# Mutating a nanobody against a cyanobacterial YdhR family protein

Target, a YdhR family protein from Cyanophyceae (possibly a single domain): MIAVLVQFKLPASMTREHVKELFADIAFMFFDIPGLIRKYFLLAEDTDTVGGVYLWRSRQDAERYYTENFRLSIREQFGSEPFIIYFESPVVVDNMTGEAIAIS

Starting nanobody (VHH): QVQLVESGGGLVQAGGSLRLSCAASGRTPDIIIMGWFRQAPGKERDIVAAISRFIDNTYYADSVKGRFTISRDNAKNTVYLQMNSLKPEDTAVYYCNAREFIIREGLRYSSWGQGTQVTVSS

Structure prediction before any mutation:
Amino acid sequence: MIAVLVQFKLPASMTREHVKELFADIAFMFFDIPGLIRKYFLLAEDTDTVGGVYLWRSRQDAERYYTENFRLSIREQFGSEPFIIYFESPVVVDNMTGEAIAIS
Amino acid sequence: QVQLVESGGGLVQAGGSLRLSCAASGRTPDIIIMGWFRQAPGKERDIVAAISRFIDNTYYADSVKGRFTISRDNAKNTVYLQMNSLKPEDTAVYYCNAREFIIREGLRYSSWGQGTQVTVSS
Repeated sequence: MIAVLVQFKLPASMTREHVKELFADIAFMFFDIPGLIRKYFLLAEDTDTVGGVYLWRSRQDAERYYTENFRLSIREQFGSEPFIIYFESPVVVDNMTGEAIAIS
Repeated sequence: QVQLVESGGGLVQAGGSLRLSCAASGRTPDIIIMGWFRQAPGKERDIVAAISRFIDNTYYADSVKGRFTISRDNAKNTVYLQMNSLKPEDTAVYYCNAREFIIREGLRYSSWGQGTQVTVSS
């Protein structure tokens, strides 16, 4: 599995409450994305950093998603460049399901 | 501030096809999602399909997966709903929806068209 961290800056005109409302409004668009296992929408607690953590089945699925169009959309909507970093996720522990998933 | 005009509705027999269009005008650069909803008599307005500006991503309600296709023409600020294999239960008024986010002001708007009737006879 691949974990991806996306971070970018919130413009000064946008409040945390407006961002929470936006995230709630768009969350349904993340149902049934091919290869996406889980996504957290994130707000930093004490900075203007926002973003998400994504868990993908494969690197190929993640790379199809984080394109130049994705980066352009963040720049146009939020006025900042996203920071995107890939992590290999060899083990996932999920206590809600009671599963531990290891990739051999 | 965005105006939406739907077209392409009508009467069709079961198994037939229709293509709906929704043209957006006004302050279209702030649109983040466009989509289609439908409302049958006595029911709530339900989502049918949506397409995101941010990513090449679409959403379909389970009841229309495999039969309906949403697409977008960015040059015309228009979204389309290709409806194939239509069933009598698809009969409804279909509404175009646009969701806007004005980042500098933190304002959100949801704009609706006036609707187009789709009637599927058995």

The target site is mostly helical, with a hydrophobic stretch (Leu22, Ile26, Phe28, Met29, Phe70, Phe78) and acidic residues (Glu21, Asp25, Asp32). The nanobody starts with CDR2 around target Met29 and Phe70, and CDR3 around target His18 and Asp25. Numbering is sequential along each chain, not by an antibody scheme.

All structures and binding effects here are computed; none is measured. Each round mutates the current lead, initially the starting nanobody.

## Round 1: Ala50Trp and Ile103Tyr

Tryptophan in place of Ala50, with tyrosine in place of Ile103, shifts predicted binding unfavorably. Ala50 sits against target Phe28 and Met29, and Ile103 against target Met14, Gln77 and Phe78. The variant has no reliable pose; either larger side chain could be crowding its site.

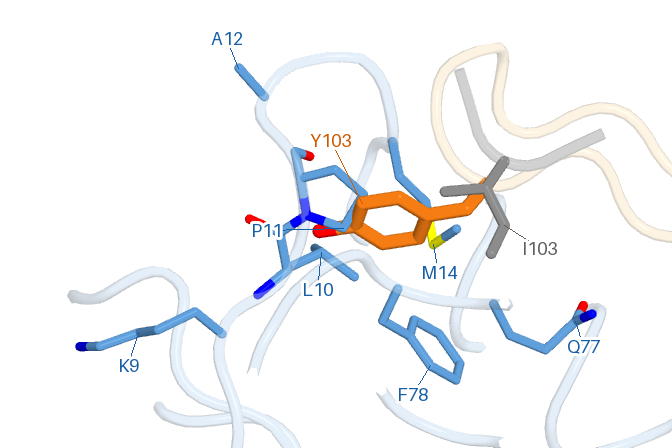
Ile103Tyr overlaid on the earlier pose near target Met14, Gln77 and Phe78, with the old side chain gray, the new one orange and target residues blue. Throughout, dashed lines are the polar contacts of just the one model drawn; the discussion ignores those that don't recur across predictions.

## Round 2: Glu105Thr

With threonine in place of Glu105, predicted affinity increases. The CDR3 glutamate only grazes target His18, whereas threonine gains a backbone hydrogen bond to it, and binder Ile32 now meets target Leu22. Shedding negative charge near an acidic helix may also help. This becomes the current lead.

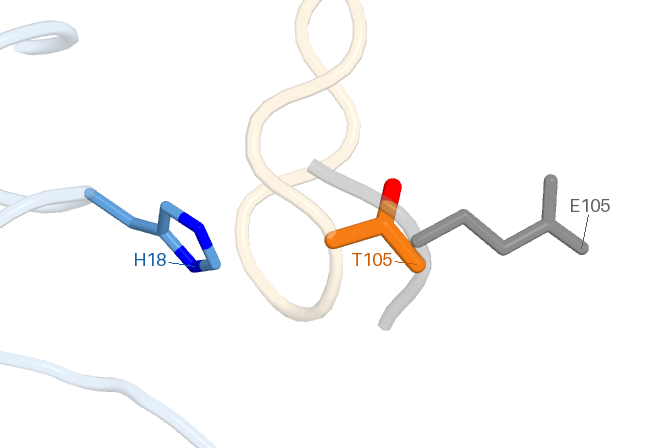
Glu105Thr near target His18, with the old binder overlaid on the new pose.

## Round 3: Asn57Trp and Thr105Gln

With tryptophan in place of Asn57 and glutamine in place of Thr105, modelled binding is much weaker. In the current lead, Asn57 hydrogen-bonds to target Tyr65 and the Met29 backbone, and Thr105 holds target His18. Tryptophan may be too bulky, but without a dependable pose neither mutation can be singled out.

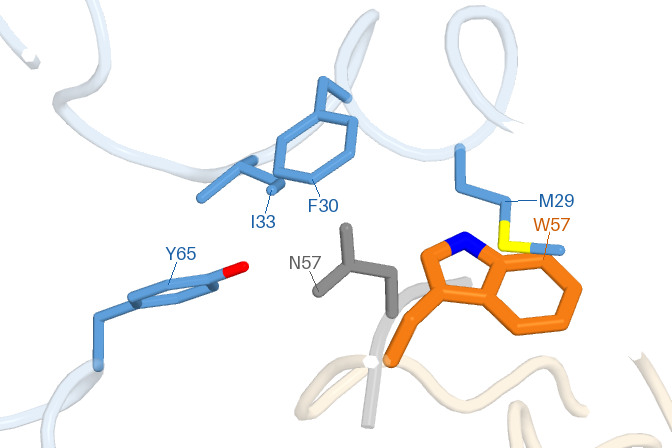
Asn57Trp beside target Met29, Phe30, Ile33 and Tyr65.

## Round 4: Asp56Asn and Phe101Ala

For asparagine in place of Asp56 plus alanine in place of Phe101, the computed call is unfavorable. Asp56 hydrogen-bonds to target Asn69, while Phe101 covers target His18, Glu21 and Leu22. No clear pose emerges, plausibly because alanine cannot fill the ring's space.

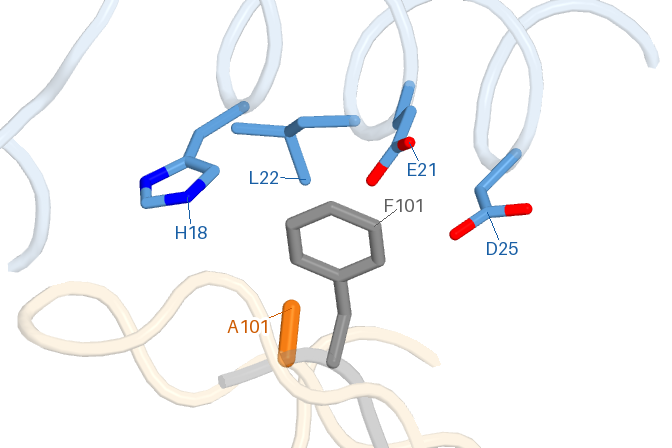
Phe101Ala beside target His18, Glu21, Leu22 and Asp25.

## Round 5: Arg53Ser and Ile55Leu

Serine in place of Arg53, with leucine in place of Ile55, is predicted to benefit binding. Neither residue at 53 makes a lasting contact. Leucine keeps target Phe30 and Phe70 but gives up Tyr65, and the binder's Tyr60 backbone gains a hydrogen bond to target Asp32. CDR2 may be settling differently, though the credit cannot be divided. Both mutations carry forward.

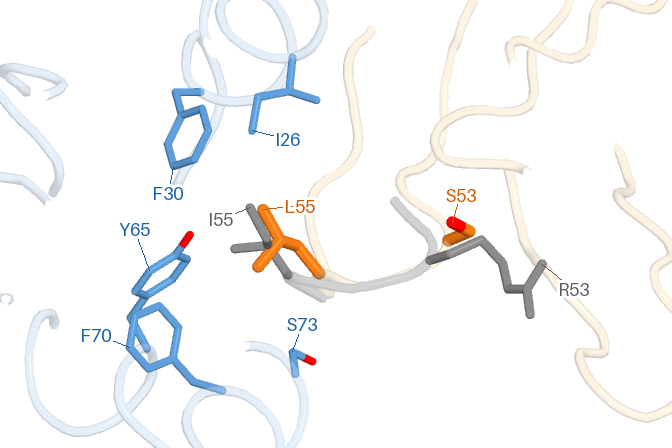
Ile55Leu and Arg53Ser near target Phe30, Tyr65 and Phe70.

## Round 6: Asn57His

Histidine in place of Asn57 moves predicted binding the unfavorable way. It keeps asparagine's contacts with target Met29 and Ile33, including the hydrogen bond. The cost may lie nearby: binder Tyr60 loses its bond to target Asp32, and binder Asp62 approaches that like charge.

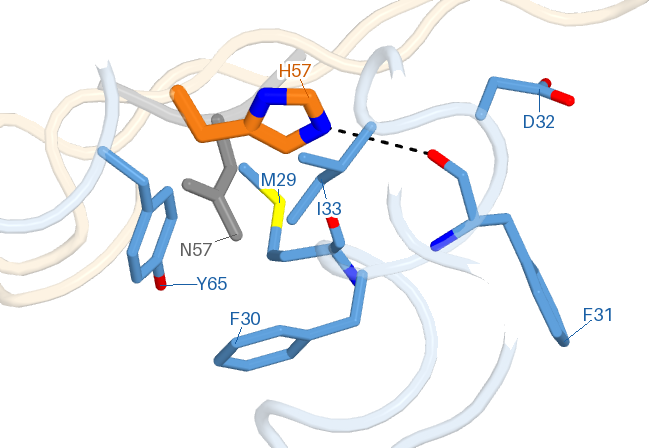
Asn57His near target Met29, Asp32 and Ile33.

## Round 7: Asp56Asn and Asn57Arg

With asparagine in place of Asp56 and arginine in place of Asn57, predicted affinity drops sharply. Asp56 now only brushes target Asn69, but Asn57 bonds to the target's Met29 backbone. A long, charged arginine may suit that largely nonpolar spot poorly, although there is no trustworthy pose to check.

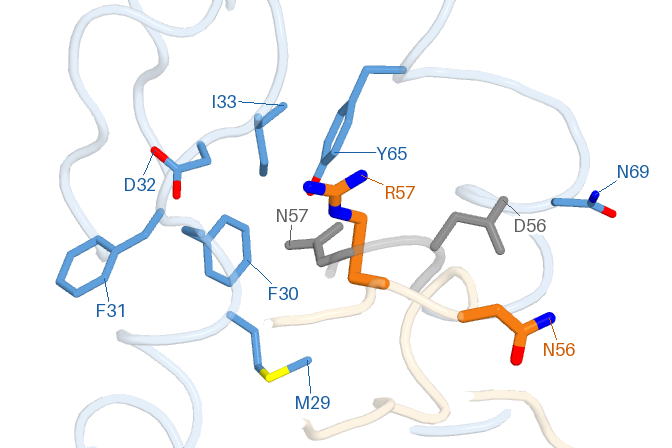
Asn57Arg and Asp56Asn near target Met29, Ile33 and Asn69.

## Round 8: Phe54Ser

With serine in place of Phe54, modelled binding is far weaker. Phenylalanine lies against target Ile26 and Gln77 and makes a backbone hydrogen bond to Ser73; serine merely touches Ser73. Binder Leu55, Tyr60 and Phe101 also lose contacts, suggesting that the ring steadies the wider interface.

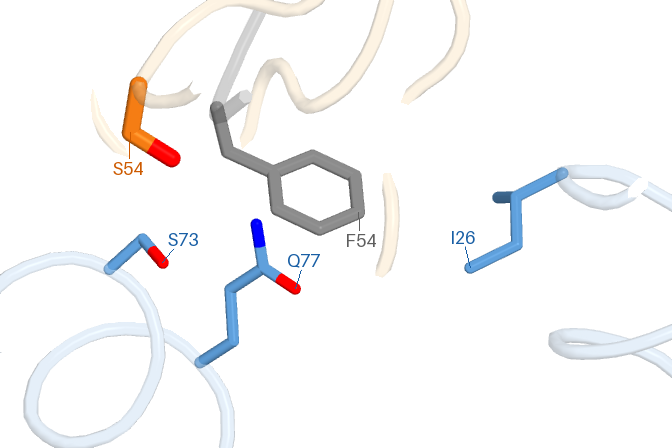
Phe54Ser beside target Ile26, Ser73 and Gln77.

## Round 9: Leu55Thr and Arg104Leu

For threonine in place of Leu55 plus leucine in place of Arg104, the prediction is strongly unfavorable. Threonine loses leucine's packing with target Phe30 and Phe70, and position 104 retreats from target Ser13. A small polar residue probably serves those aromatic rings poorly, though either mutation could contribute.

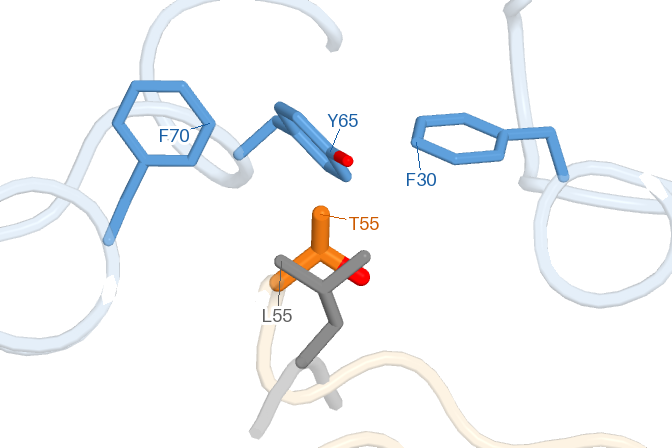
Leu55Thr near target Phe30, Tyr65 and Phe70.

## Round 10: Ala50Val and Phe101Asn

Valine in place of Ala50, with asparagine in place of Phe101, is predicted to be very detrimental. No pose is well defined. Valine may crowd target Phe28 and Met29, while asparagine offers little of the ring's nonpolar cover for target Leu22.

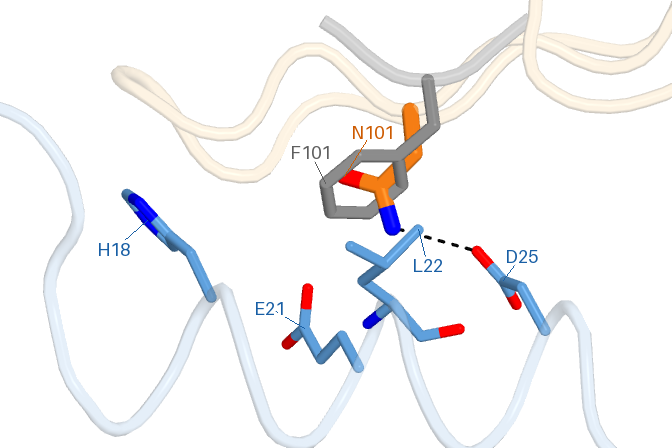
Phe101Asn beside target His18, Glu21, Leu22 and Asp25.

## Round 11: Ile51Thr and Phe54Asn

Threonine in place of Ile51, with asparagine in place of Phe54, sets predicted binding far back. The pose is uncertain. Ile51 scarcely reaches target Met29, so given round 8, losing the ring against target Ile26 and Gln77 is the likelier cause.

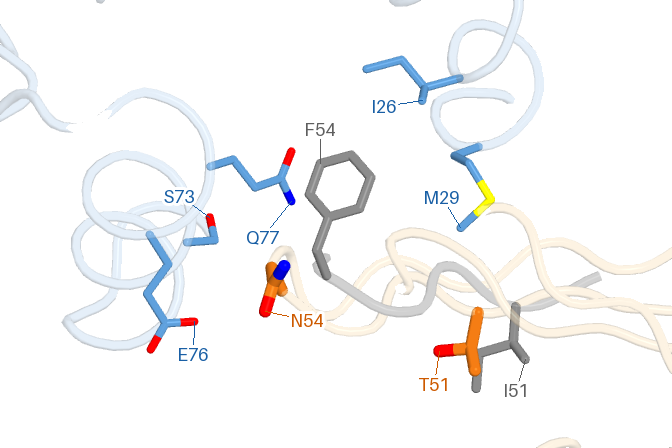
Phe54Asn and Ile51Thr near target Ile26, Met29 and Gln77.

## Round 12: Asn57His and Leu107Glu

With histidine in place of Asn57 and glutamate in place of Leu107, predicted affinity rises. Histidine trades the hydrogen bond to target Met29 for one to Tyr65 and adds packing with Phe30. Binder Ile31 reaches target Phe78, and the Ser53 backbone bonds to target Gln77, while binder Phe54 and Tyr60 lose hydrogen bonds.

Histidine alone fares worse in the same background, so Glu107 appears to matter. The contacts do not show how, since neither residue at 107 steadily touches the target. The pair joins the current lead.

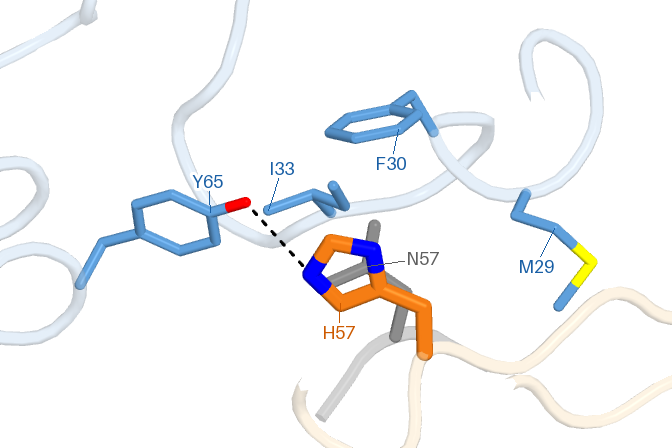
Asn57His among target Met29, Phe30, Ile33 and Tyr65.

## Round 13: Leu55Phe and Ile103Arg

With phenylalanine in place of Leu55 and arginine in place of Ile103, computed binding is much weaker. Leucine touches target Tyr65, Asn69, Phe70 and Ser73; phenylalanine keeps only Phe70. Arginine exchanges packing on target Pro11, Met14 and Phe78 for hydrogen bonds to Ser13 and Glu76. These apparently do not repay the lost packing.

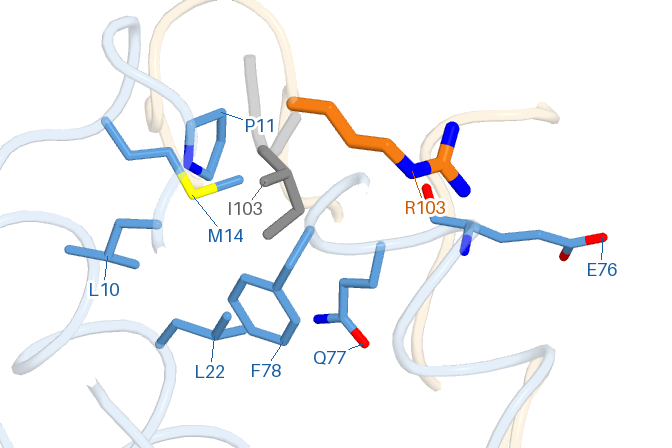
Ile103Arg near target Pro11, Met14, Glu76 and Phe78.

## Round 14: Tyr59Met

For methionine in place of Tyr59, the computed verdict is unfavorable. Tyrosine rests on target Phe28 and Phe31, whereas methionine meets Phe28 and Met29. Binder Phe54 and Ser53 also lose hold of target Gln77. A ring seems better suited to this aromatic pair.

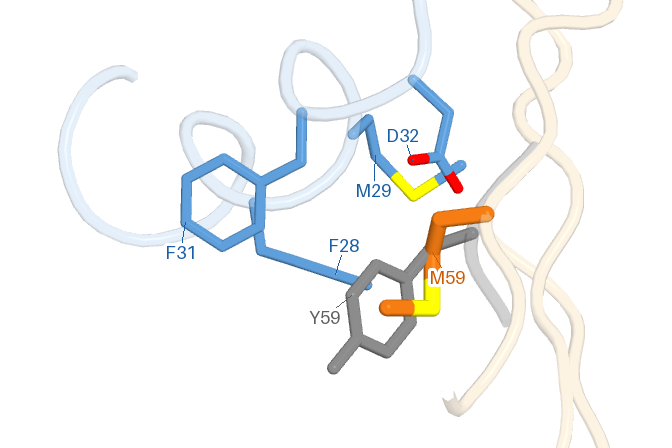
Tyr59Met beside target Phe28, Met29 and Phe31.

## Round 15: Phe101Trp and Gly106Ala

Tryptophan in place of Phe101, with alanine in place of Gly106, is expected to benefit binding. Phenylalanine contacts target Leu22, Asp25 and Ile26. Tryptophan spans target Met14, His18, Glu21 and Leu22 and hydrogen-bonds to Asp25, presumably through its ring NH. Alanine nestles against target Met14 and His18, which glycine only skims. Together these seem to outweigh binder Arg108's lost salt bridge to target Glu21. Both are kept.

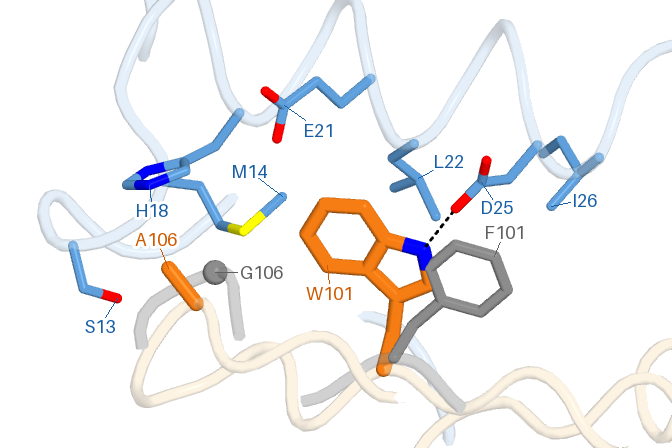
Phe101Trp and Gly106Ala near target Met14, His18, Leu22 and Asp25.

## Round 16: Leu55Trp and Ile103Phe

Tryptophan in place of Leu55, with phenylalanine in place of Ile103, shifts predicted binding steeply downward. Tryptophan reaches target Phe70, Ser73 and Ile74, just as binder Phe54 loses all three, suggesting that the rings compete. Phe103 gains target Phe78 but loses the backbone hydrogen bond to Ser13.

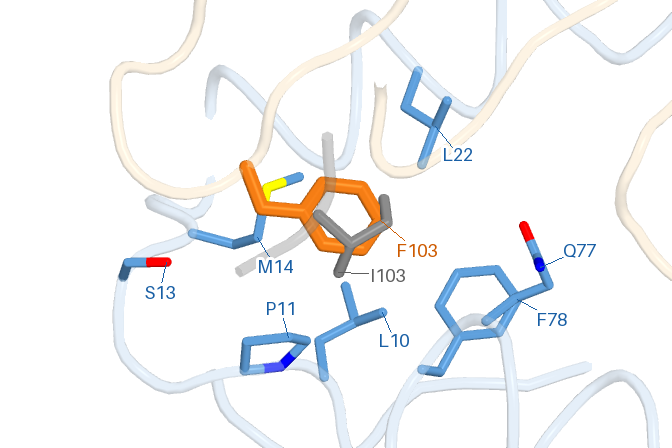
Ile103Phe near target Pro11, Ser13, Met14 and Phe78.

## Round 17: Arg99Leu and Ser110Glu

With leucine in place of Arg99 and glutamate in place of Ser110, predicted affinity increases. Arg99, originally salt-bridged to target Asp25, hardly touches it by now; leucine packs against it. Binder Arg108 regains its salt bridge to target Glu21. Position 110 has no steady contact either way, so its share is unclear. Both mutations stay.

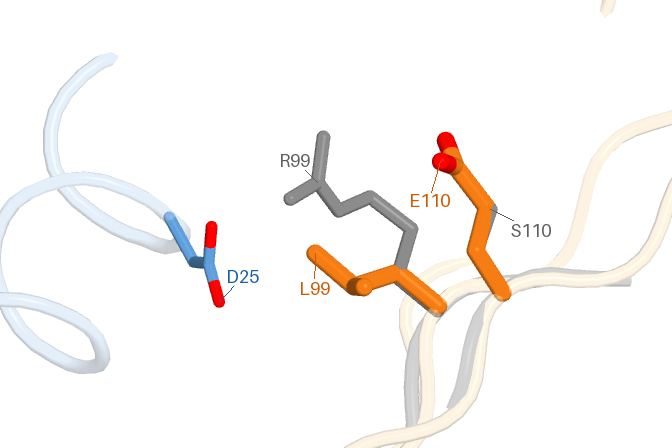
Arg99Leu and Ser110Glu, with target Asp25.

## The resulting design

The round 17 variant is the best overall, with far better predicted binding than the start and a confidently modelled interface. It carries Arg53Ser, Ile55Leu, Asn57His, Arg99Leu, Phe101Trp, Glu105Thr, Gly106Ala, Leu107Glu and Ser110Glu.

Final sequence: QVQLVESGGGLVQAGGSLRLSCAASGRTPDIIIMGWFRQAPGKERDIVAAISSFLDHTYYADSVKGRFTISRDNAKNTVYLQMNSLKPEDTAVYYCNALEWIIRTAERYESWGQGTQVTVSS

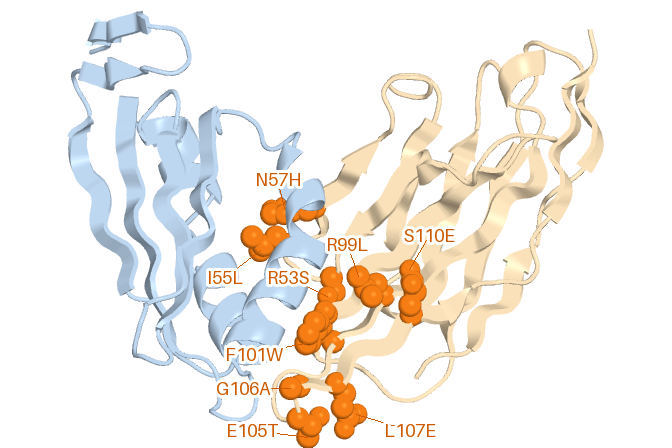
The final complex, with the target pale blue, the binder pale orange and side chains that differ from the start as orange spheres.

## What this target wants

In CDR2, the predictions favor aromatic rings at 54, against target Phe70, Gln77 and Phe78, and at 59, against target Phe28 and Phe31. Single mutations support both. Paired mutations suggest keeping alanine at 50 and a medium aliphatic residue at 55. Histidine at 57, bonding to target Tyr65, is favored only alongside Glu107.

In CDR3, they favor a large aromatic at 101 over target Leu22, isoleucine at 103 and alanine at 106 near target Met14, and threonine over glutamate at 105. Leucine at 99 is favored together with Glu110. Binder Arg108 and Lys65, never varied, supply salt bridges to the target's acidic residues.

The predictions argue against small or polar replacements at 54 and 101, and against extra bulk at 50, 55 and 103, although only position 54 among these is tested alone.